# Reading the lambda decoration protein D surface with a nanobody

An aspartate near the end of a helix, with small alanines for neighbors, is the most distinctive feature of this site. It puts a negative charge beside a shallow, greasy strip, so a binder has to handle both at once. The target is bacteriophage lambda head decoration protein D, which sits on the outside of the phage head and helps stabilize its shell.

Target sequence: MVSPVLNERFYNGAFLVSEANGTRSRDTVLMKNTGSTDLVLDAGLVLATLTADGSAVPFDNAGTDGSETATCILYGQAIVPAGGEKRVTIVSRDAEVNASELVWADGVDDAGKAAALADLLTQGIVAR

The binder is a nanobody, a single antibody domain that makes most of its contacts through three loops, CDR1, CDR2 and CDR3. Residues in both chains are numbered sequentially along the sequences shown.

Starting nanobody sequence: QVQLVESGGGLVQPGGSLRLSCAASGIIGDILIMGWYRQAPGKQRELVARSYSSGYIIYADSVKGRFTISRDNDKSTVYLQMNSLKPEDTAVYYCNIKWLPPGSRRGDESWGQGTQVTVSS

A model of the two together, with the target as the first chain:
């Protein structure tokens, strides 16, 4: 069975090629939204964890608060309500991923993507 | 056993310069990331600069244009040239190296002992 065609968002785990021992590569993390609009985040989005509290945000290679270091990948689509927070499923270790299926926040260039993939490799997440 | 030795810290007047060095020994595998972090008393450790094996470099906003990270891969050494130093740069500076050991699925990491930089008038 093939995935739906054009304009479909990514399915949960579509970026995964394999993961250690079933789902041992997965975890949960808190995402917070201090903004005034909902955050709608796609599966495969590369995430970072903030130094101050360990909550996850989209990877941003221009950041200085921990967002500049990729630590995990969003497993499925998530909506983080404005002014709220949500616990989301992530892939944080010991997985092989399809690099072309990963999703990136606006503003992350090719050099930033390469840096993020090196970060993820230190976690045992290999992009092919 | 992996050892990271920082040097080059000291006391300097505002506007002055220092060059930090971090020499790594005992690393077996591919070095992925070399970086400098700092911690002032009562504060959390923060990123100063990071150099990826690809050549990509990240600087904290507070040091852009004043600090330059560089590396000598043959000597497993990372440097931090610190110019136009300010009192707020006063901290213990730590070297950090992440590498991929042969046959390992995960990277490994080591920290130096730290070197004090004090900028005072």
């Amino acid at each position: 069975m093939v995935s739906p065609v054009l304009n479909e968002r990514f399915y949960n785990g579509a970026f995964l090629v394999s993961e250690a021992n079933g789902t041992r590569s997965r975890d949960t993390v808190l995402m917070k939204n201090t903004g005034s609009t909902d955050l709608v985040l796609d599966a495969g989005l590369v995430l970072a964890t903030l130094t101050a509290d360990g909550s996850a945000v989209p990877f941003d290679n221009a950041g200085t608060d921990g967002s500049e270091t990729a630590t995990c990948i969003l497993y499925g689509q998530a909506i983080v309500p404005a002014g709220g927070e949500k616990r989301v499923t992530i892939v944080s270790r010991d997985a092989e991923v399809n690099a072309s299926e990963l999703v990136w926040a606006d503003g992350v260039d090719d050099a930033g993507k390469a840096a993020a993939l090196a970060d993820l490799l230190t976690q045992g997440i290999v992009a092919r | 056993q992996v050892q990271l030795v920082e040097s080059g810290g000291g006391l300097v007047q505002p506007g002055g310069s220092l060059r930090l060095s971090c020499a790594a020994s005992g690393i077996i595998g591919d070095i992925l990331i070399m970086g400098w972090y700092r911690q002032a008393p009562g504060k959390q450790r923060e990123l100063v600069a990071r150099s990826y094996s690809s050549g990509y470099i990240i600087y904290a906003d507070s040091v852009k244009g004043r600090f330059t990270i560089s590396r000598d891969n043959d000597k497993s050494t990372v440097y931090l040239q610190m110019n136009s130093l300010k009192p707020e740069d006063t901290a213990v500076y730590y070297c950090n190296i992440k590498w991929l050991p042969p046959g390992s699925r995960r990277g490994d990491e080591s920290w130096g002992q730290g070197t004090q930089v004090t900028v005072s008038s």

The structures here are computed, and so are the binding outcomes, which are predictions drawn from models of the target and binder together; nothing has been measured.

The aspartate is the target's D119, and the alanines are A111, A115 and A118. In the starting model, the binder's Y52 and Y56, both in CDR2, lie over this helix. Y52 also hydrogen-bonds to D119, and Y56 to N61 in a nearby target loop. The binder's L32 in CDR1 rests on the target's L121, while R106 in CDR3 forms a salt bridge with D94, despite the like charge of R93 close by.

## Across the three loops

The first variant carries L32I in CDR1, R50P in CDR2 and G107R in CDR3. Together these mutations are computed to be strongly unfavorable, and the parent sequence stays as it was. In the parent, L32 packs against the target's L121, R50 hydrogen-bonds to T69, and G107 pairs backbone to backbone with T122. The model gives no reliable placement for the replacements. One plausible factor is that proline cannot offer the polar, charged side chain that R50 uses, but with three mutations made together, the blame cannot be assigned.

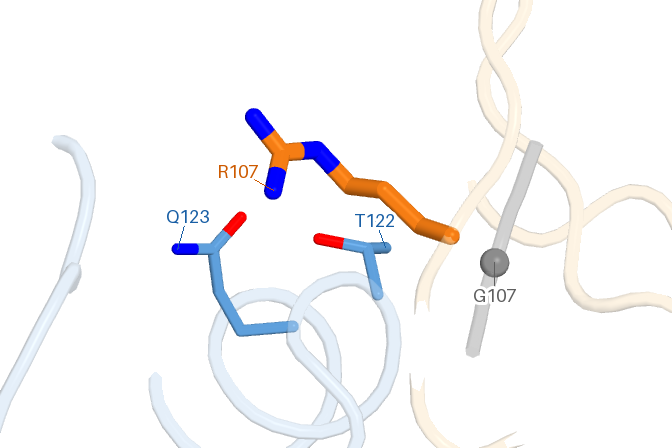
Close-up of G107R laid onto the earlier design's pose, with the old side chain in gray, the new one in orange and the target's T122 and Q123 in blue. In every panel, a dashed line is a polar contact in that particular model; only those that persist from model to model count as bonds in the text.

## CDR2 beside N61 and E68

The next variant combines Y56L and I58N in CDR2 with K98A in CDR3. The combination is computed to be strongly unfavorable, so none of it is carried forward. Y56 starts out hydrogen-bonded to the target's N61 and packed against N61, A111, G112 and A115. I58 only grazes N61 and E68, and K98 lies against T122. The new side chains have no trustworthy modeled position. Leucine keeps some grease at position 56 but loses the polar group, which may contribute; the variant does not separate that from the other two changes.

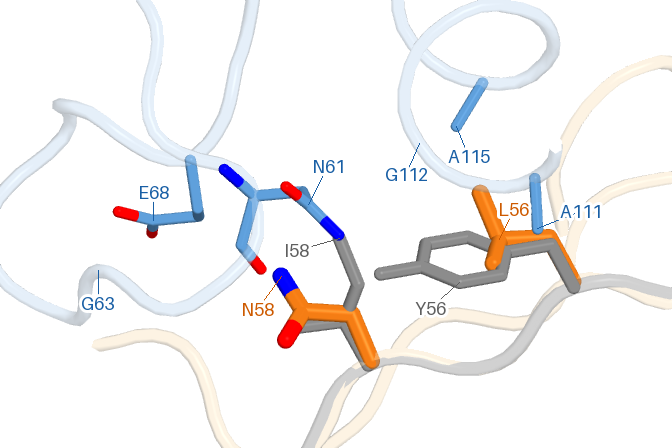
Close-up of Y56L and I58N laid onto the earlier design's pose, with the target's N61, G63, E68, A111, G112 and A115.

I58K changes that same CDR2 position alone. It is computed to be favorable, and K58 becomes part of the parent sequence. Where isoleucine made only slight contact with the target's N61 and E68, the lysine side chain hydrogen-bonds to N61 and to the backbone of E68. Other binder residues shift too: Q44 now packs on A52, the backbone of L47 pairs with that of T64, and R50 gains a salt bridge with D119. A likely reason for the gain is that a polar, charged side chain suits this polar loop better than a greasy one.

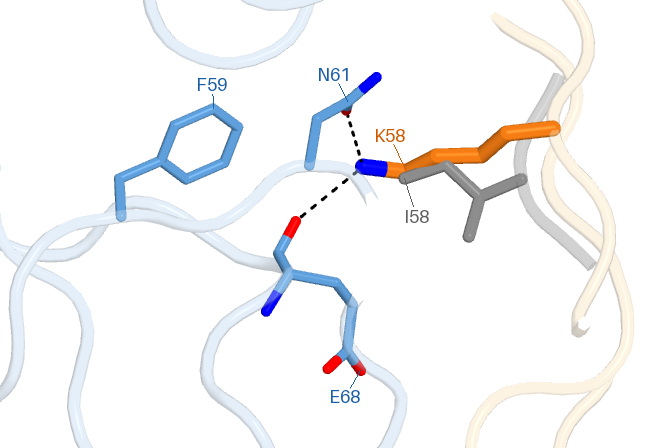
Close-up of I58K, with the target's F59, N61 and E68.

## CDR3 near T122

P102E sits in CDR3, at a position with no steady contact to the target. By itself, in this parent, it is computed to be strongly unfavorable, and P102 is retained. The modeled position of E102 is not dependable. Since proline was not touching the target to begin with, the contacts do not explain the size of the drop.

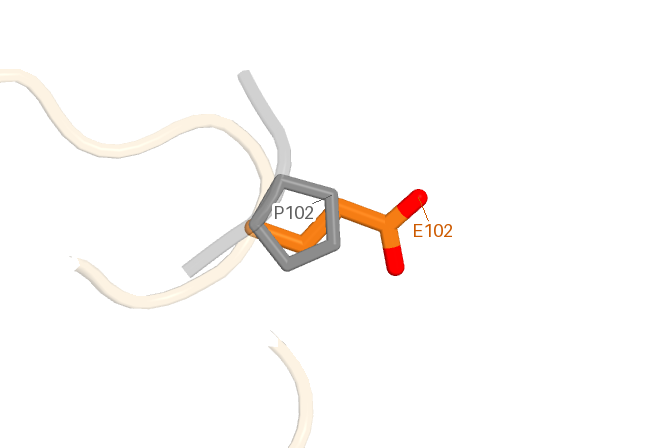
Close-up of P102E laid onto the earlier design's pose, with no target residue near enough to be drawn.

K98R, also in CDR3, swaps one positively charged side chain for another. The mutation is computed to be favorable, and R98 joins the parent sequence. Both lysine and arginine pack against the target's T122, so the listed contacts do not distinguish them. Arginine's larger charged group may simply cover more surface, though that is an inference.

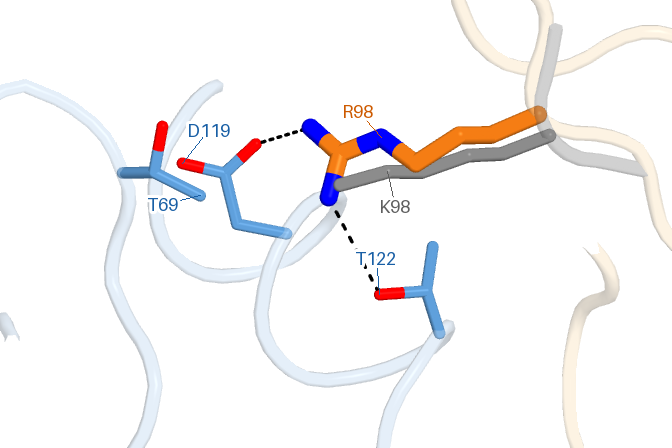
Close-up of K98R, with the target's T69, D119 and T122.

R105L replaces a charged CDR3 side chain with a greasy one. It is computed to be strongly unfavorable, which leaves R105 in place. Both versions make only marginal contact with the target's L121 and G124. Nothing in that nearly unchanged picture accounts for so large a predicted loss.

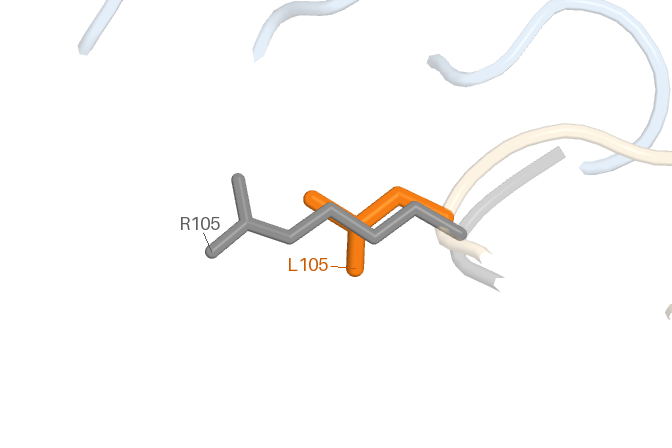
Close-up of R105L, with no target residue near enough to be drawn.

## The alanine helix and its edge

The next variant brings together L32P in CDR1 with Y52R and Y56L in CDR2. The set is computed to be strongly unfavorable and is not kept. In the parent, L32 packs on the target's L121, Y52 packs on A115 and A118 while hydrogen-bonding to D119, and Y56 packs on A111 and A115 while hydrogen-bonding to N61. None of the three replacements can be placed with confidence. Losing two aromatic rings from an alanine-lined surface is a reasonable suspect, but the proline change could matter as well.

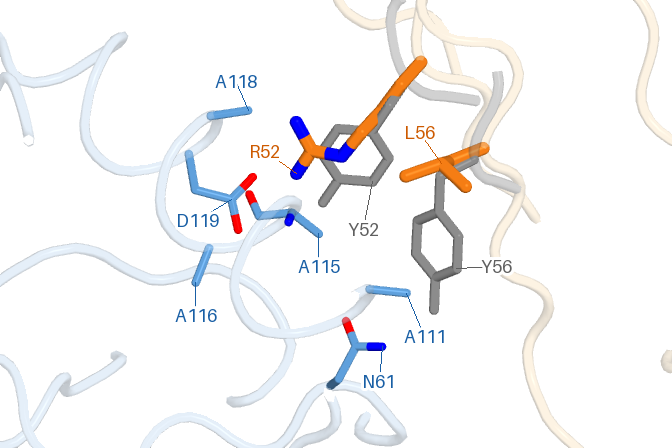
Close-up of Y52R and Y56L laid onto the earlier design's pose, with the target's N61, A111, A115, A116, A118 and D119.

R98Y returns to CDR3, at the position that packs on the target's T122. This single mutation is computed to be strongly unfavorable, and R98 remains. No new contact can be read for Y98. Tyrosine is large enough to reach a neighbor, but it lacks the positive charge that lysine and arginine share here, so charge is a likely part of the answer.

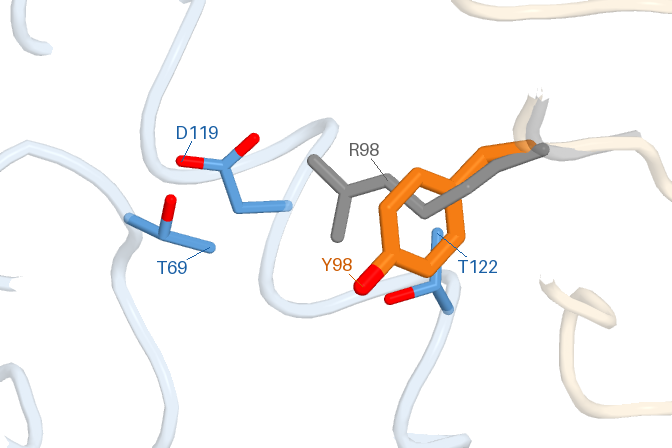
Close-up of R98Y laid onto the earlier design's pose, with the target's T69, D119 and T122.

## From L121 to D94

L32R in CDR1, Y56R in CDR2 and R106N in CDR3 come together in the following variant. The trio is computed to be strongly unfavorable, so the parent sequence does not change. It alters L32's packing on the target's L121, Y56's contacts with N61, A111 and A115, and R106's salt bridge with D94. The model is unsure where the new side chains go. Asparagine has no charge with which to keep the D94 salt bridge, a plausible cost, but it cannot be separated from the others.

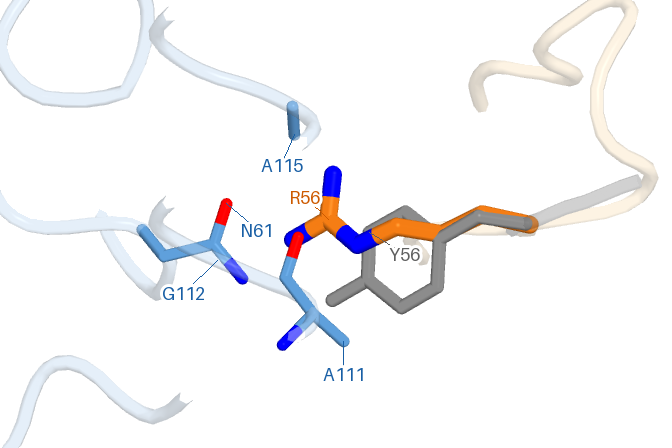
Close-up of Y56R laid onto the earlier design's pose, with the target's N61, A111, G112 and A115.

Y52N isolates the CDR2 tyrosine over the helix. It is computed to be strongly unfavorable, and Y52 stays. The parent's tyrosine packs on the target's A115 and A118 and hydrogen-bonds to D119; N52 has no dependable position. Asparagine is polar but small and not aromatic, so it probably covers the alanines poorly.

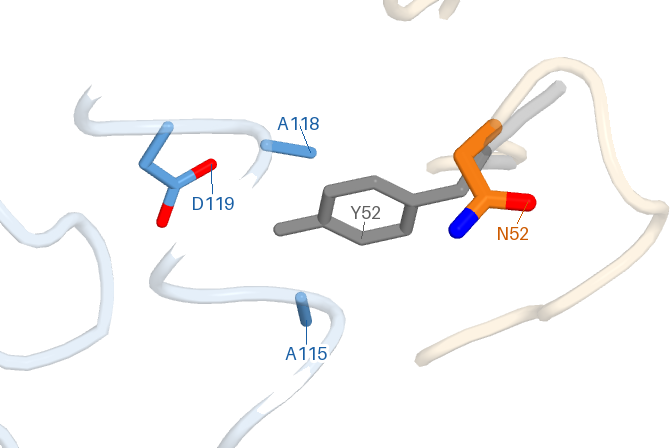
Close-up of Y52N laid onto the earlier design's pose, with the target's A115, A118 and D119.

The next variant pairs R50H in CDR2 with R105F and G107R in CDR3. Taken together, they are computed to be strongly unfavorable, and all three parent residues are kept. R50 had been holding T69, the backbone of E68 and, through a salt bridge, D119, all on the target. R105 and G107 made only light contact around L121. The replacements are not confidently placed. Histidine is a weaker bearer of positive charge than arginine, which may loosen the tie to D119, but the other two changes leave that untested.

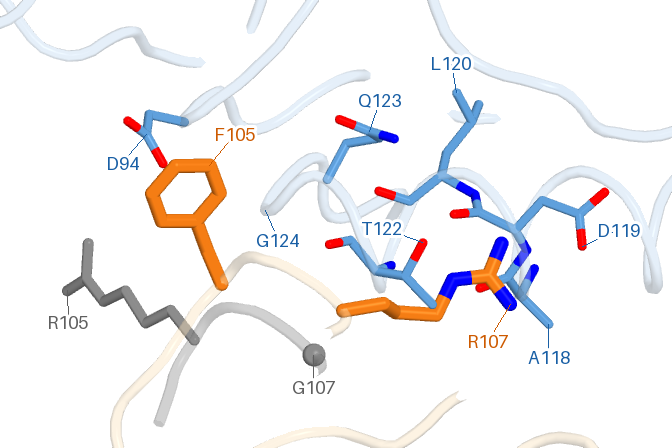
Close-up of G107R and R105F laid onto the earlier design's pose, with the target's D94, A118, D119, L120, T122, Q123 and G124.

Y52T and K58L in CDR2 are next combined with R106L in CDR3. As a group they are computed to be strongly unfavorable, and the parent sequence carries on unaltered. The parent residues supply Y52's contacts with the target's A115, A118 and D119, K58's hydrogen bonds to N61 and the backbone of E68, and R106's salt bridge with D94. No replacement has a firm modeled position. Two positive charges vanish at once, a likely burden beside acidic D94 and the polar N61 loop, though the share owed to each mutation is unknown.

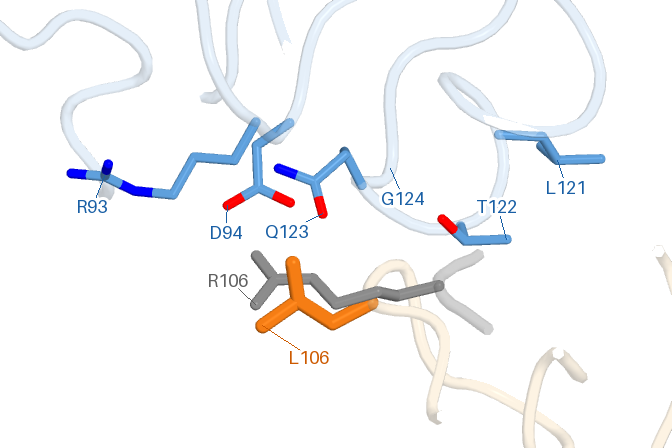
Close-up of R106L, with the target's R93, D94, L121, T122, Q123 and G124.

Y52S tests the same tyrosine by itself. It is computed to be strongly unfavorable and is left behind. Serine keeps a hydroxyl group but gives up the aromatic ring that lies on the target's A115 and A118, and its own position is uncertain. The loss of that broad surface is the simplest inference.

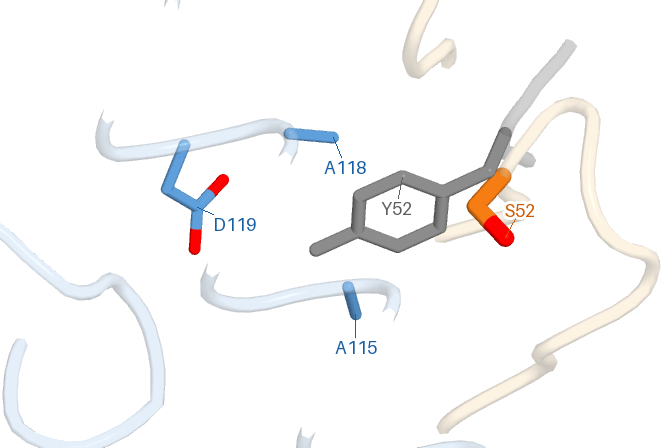
Close-up of Y52S, with the target's A115, A118 and D119.

## CDR1 and the framework behind it

I33M lies in CDR1, where the parent's isoleucine brushes the target's A118 and D119. The mutation is computed to be strongly unfavorable, so I33 remains. M33 has no steady contact with the target, and changes appear elsewhere: K58 trades its bonds to N61 and the backbone of E68 for contacts with A62, L47 loses its backbone pairing with T64, and Y56 gains a bond to the backbone of N61. The predicted loss may reflect this reshuffling, but the contacts do not settle why methionine would cause it.

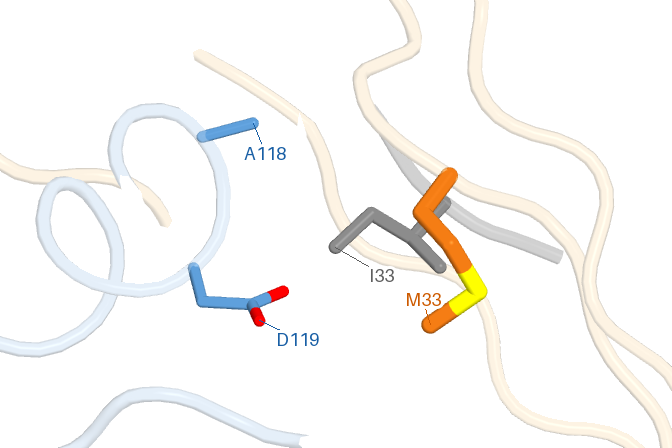
Close-up of I33M, with the target's A118 and D119.

Y56S then singles out the other CDR2 tyrosine. It is computed to be strongly unfavorable, and Y56 is retained. The parent's side chain hydrogen-bonds to the target's N61 and packs on A111 and A115, whereas S56 cannot be confidently placed. Serine is polar but too small to replace the ring's coverage, a likely reason for the drop.

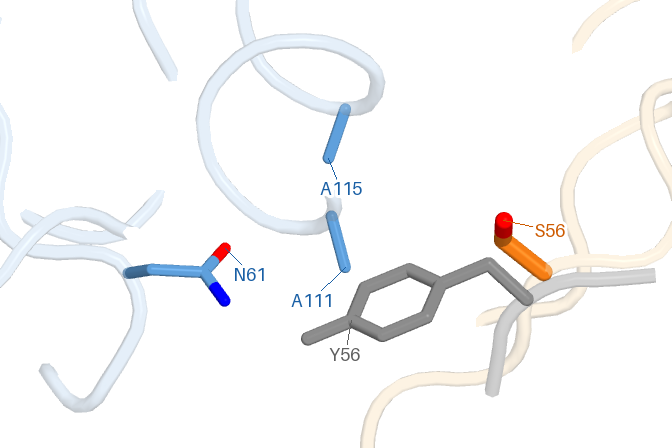
Close-up of Y56S, with the target's N61, A111 and A115.

## Charge around D94

L32M in CDR1, Y52F in CDR2 and R106E in CDR3 form the next variant. Their combination is computed to be strongly unfavorable, and the parent sequence is unchanged. L32 packs on the target's L121, Y52 reaches A115, A118 and D119, and R106 pairs with D94; the new residues lack a reliable pose. Glutamate puts a negative charge where arginine met the negative D94, so repulsion is a fair suspicion. The milder changes at 32 and 52 still cannot be cleared.

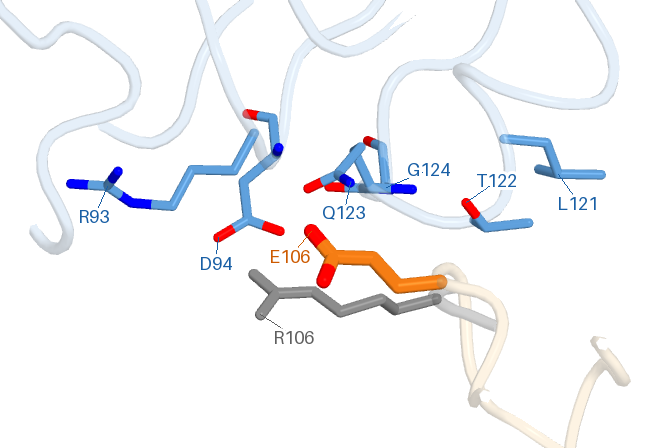
Close-up of R106E laid onto the earlier design's pose, with the target's R93, D94, L121, T122, Q123 and G124.

## CDR1 and CDR3 together

I33S in CDR1 joins P102E and R105I in CDR3. The three mutations are computed to be favorable as a set, and all enter the parent sequence. Neither S33 nor E102 has a steady contact with the target, while I105 lightly meets L121, G124 and V126. The clearer changes lie elsewhere: R98 now hydrogen-bonds to and packs on T69, the backbone of G107 pairs with that of L121, and R50 gives up its ties to T69 and D119. R98 may be taking over R50's role at T69, but the variant does not show which mutation brings this about.

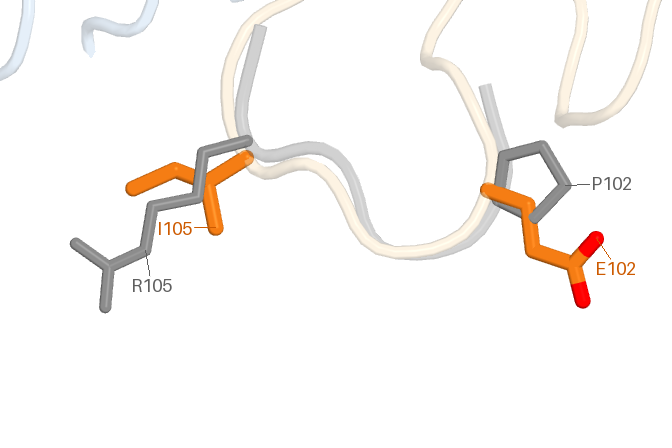
Close-up of R105I and P102E, with no target residue near enough to be drawn.

## Back to the helix

Y52L puts a greasy, nonaromatic side chain in CDR2 over the helix. It is computed to be strongly unfavorable, and Y52 stays. The tyrosine packs on the target's A115, A118 and D119 and hydrogen-bonds to D119; L52 has no trustworthy position. Leucine can still offer grease to the alanines, but it has no polar group for D119, which plausibly counts against it.

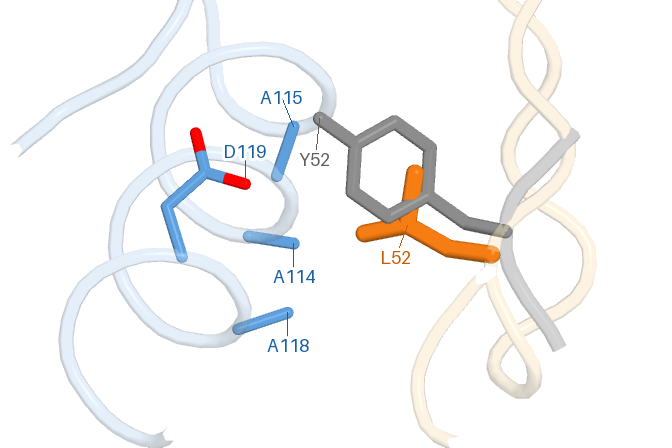
Close-up of Y52L, with the target's A114, A115, A118 and D119.

## The finished sequence

The overall best design carries I33S, I58K, K98R, P102E and R105I. Relative to the starting sequence, it is computed to be strongly favorable, with a confidently modeled interface.

Final nanobody sequence: QVQLVESGGGLVQPGGSLRLSCAASGIIGDILSMGWYRQAPGKQRELVARSYSSGYIKYADSVKGRFTISRDNDKSTVYLQMNSLKPEDTAVYYCNIRWLPEGSIRGDESWGQGTQVTVSS

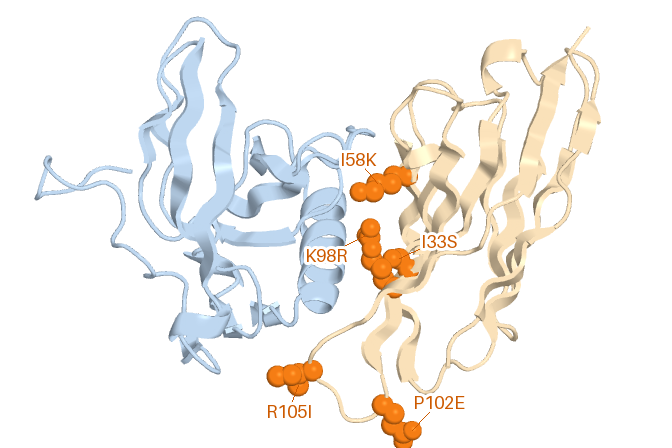
The whole final complex, with the target in pale blue, the binder in pale orange and the side chains that differ from the start as orange spheres.

## What this target wants from a binder

The predictions favor an aromatic side chain with a polar group at binder position 52, spanning the target's A115 and A118 and reaching D119. Asparagine, serine and leucine each fail there alone in the models. Tyrosine is also favored at 56, between N61 and the alanines; serine is unfavorable alone, while leucine and arginine appear only in unfavorable combinations.

Positive charge is favored at 58 and 98. Lysine at 58 holds N61 and the backbone of E68. Arginine at 98 improves on lysine in the predictions, and in the final model it contacts T69 and forms a salt bridge with D119. Tyrosine at 98 is best avoided. Arginine at 106 pairs with D94 throughout the parent designs, and its neutral or acidic replacements occur only in unfavorable groups, so keeping it is sensible rather than proven.

The same caution covers L32 on L121 and G107, whose small side chain leaves its backbone free to pair with the target: changes at both are unfavorable, but never tested alone. Finally, positions 33, 102 and 105 warn against judging a mutation from one background. Methionine at 33 is unfavorable, yet serine there belongs to a favorable set; glutamate at 102 is unfavorable alone, yet sits in that same set; and at 105 leucine is unfavorable alone while isoleucine is accepted in company. The predictions favor testing such lightly touching positions together, as well as one by one.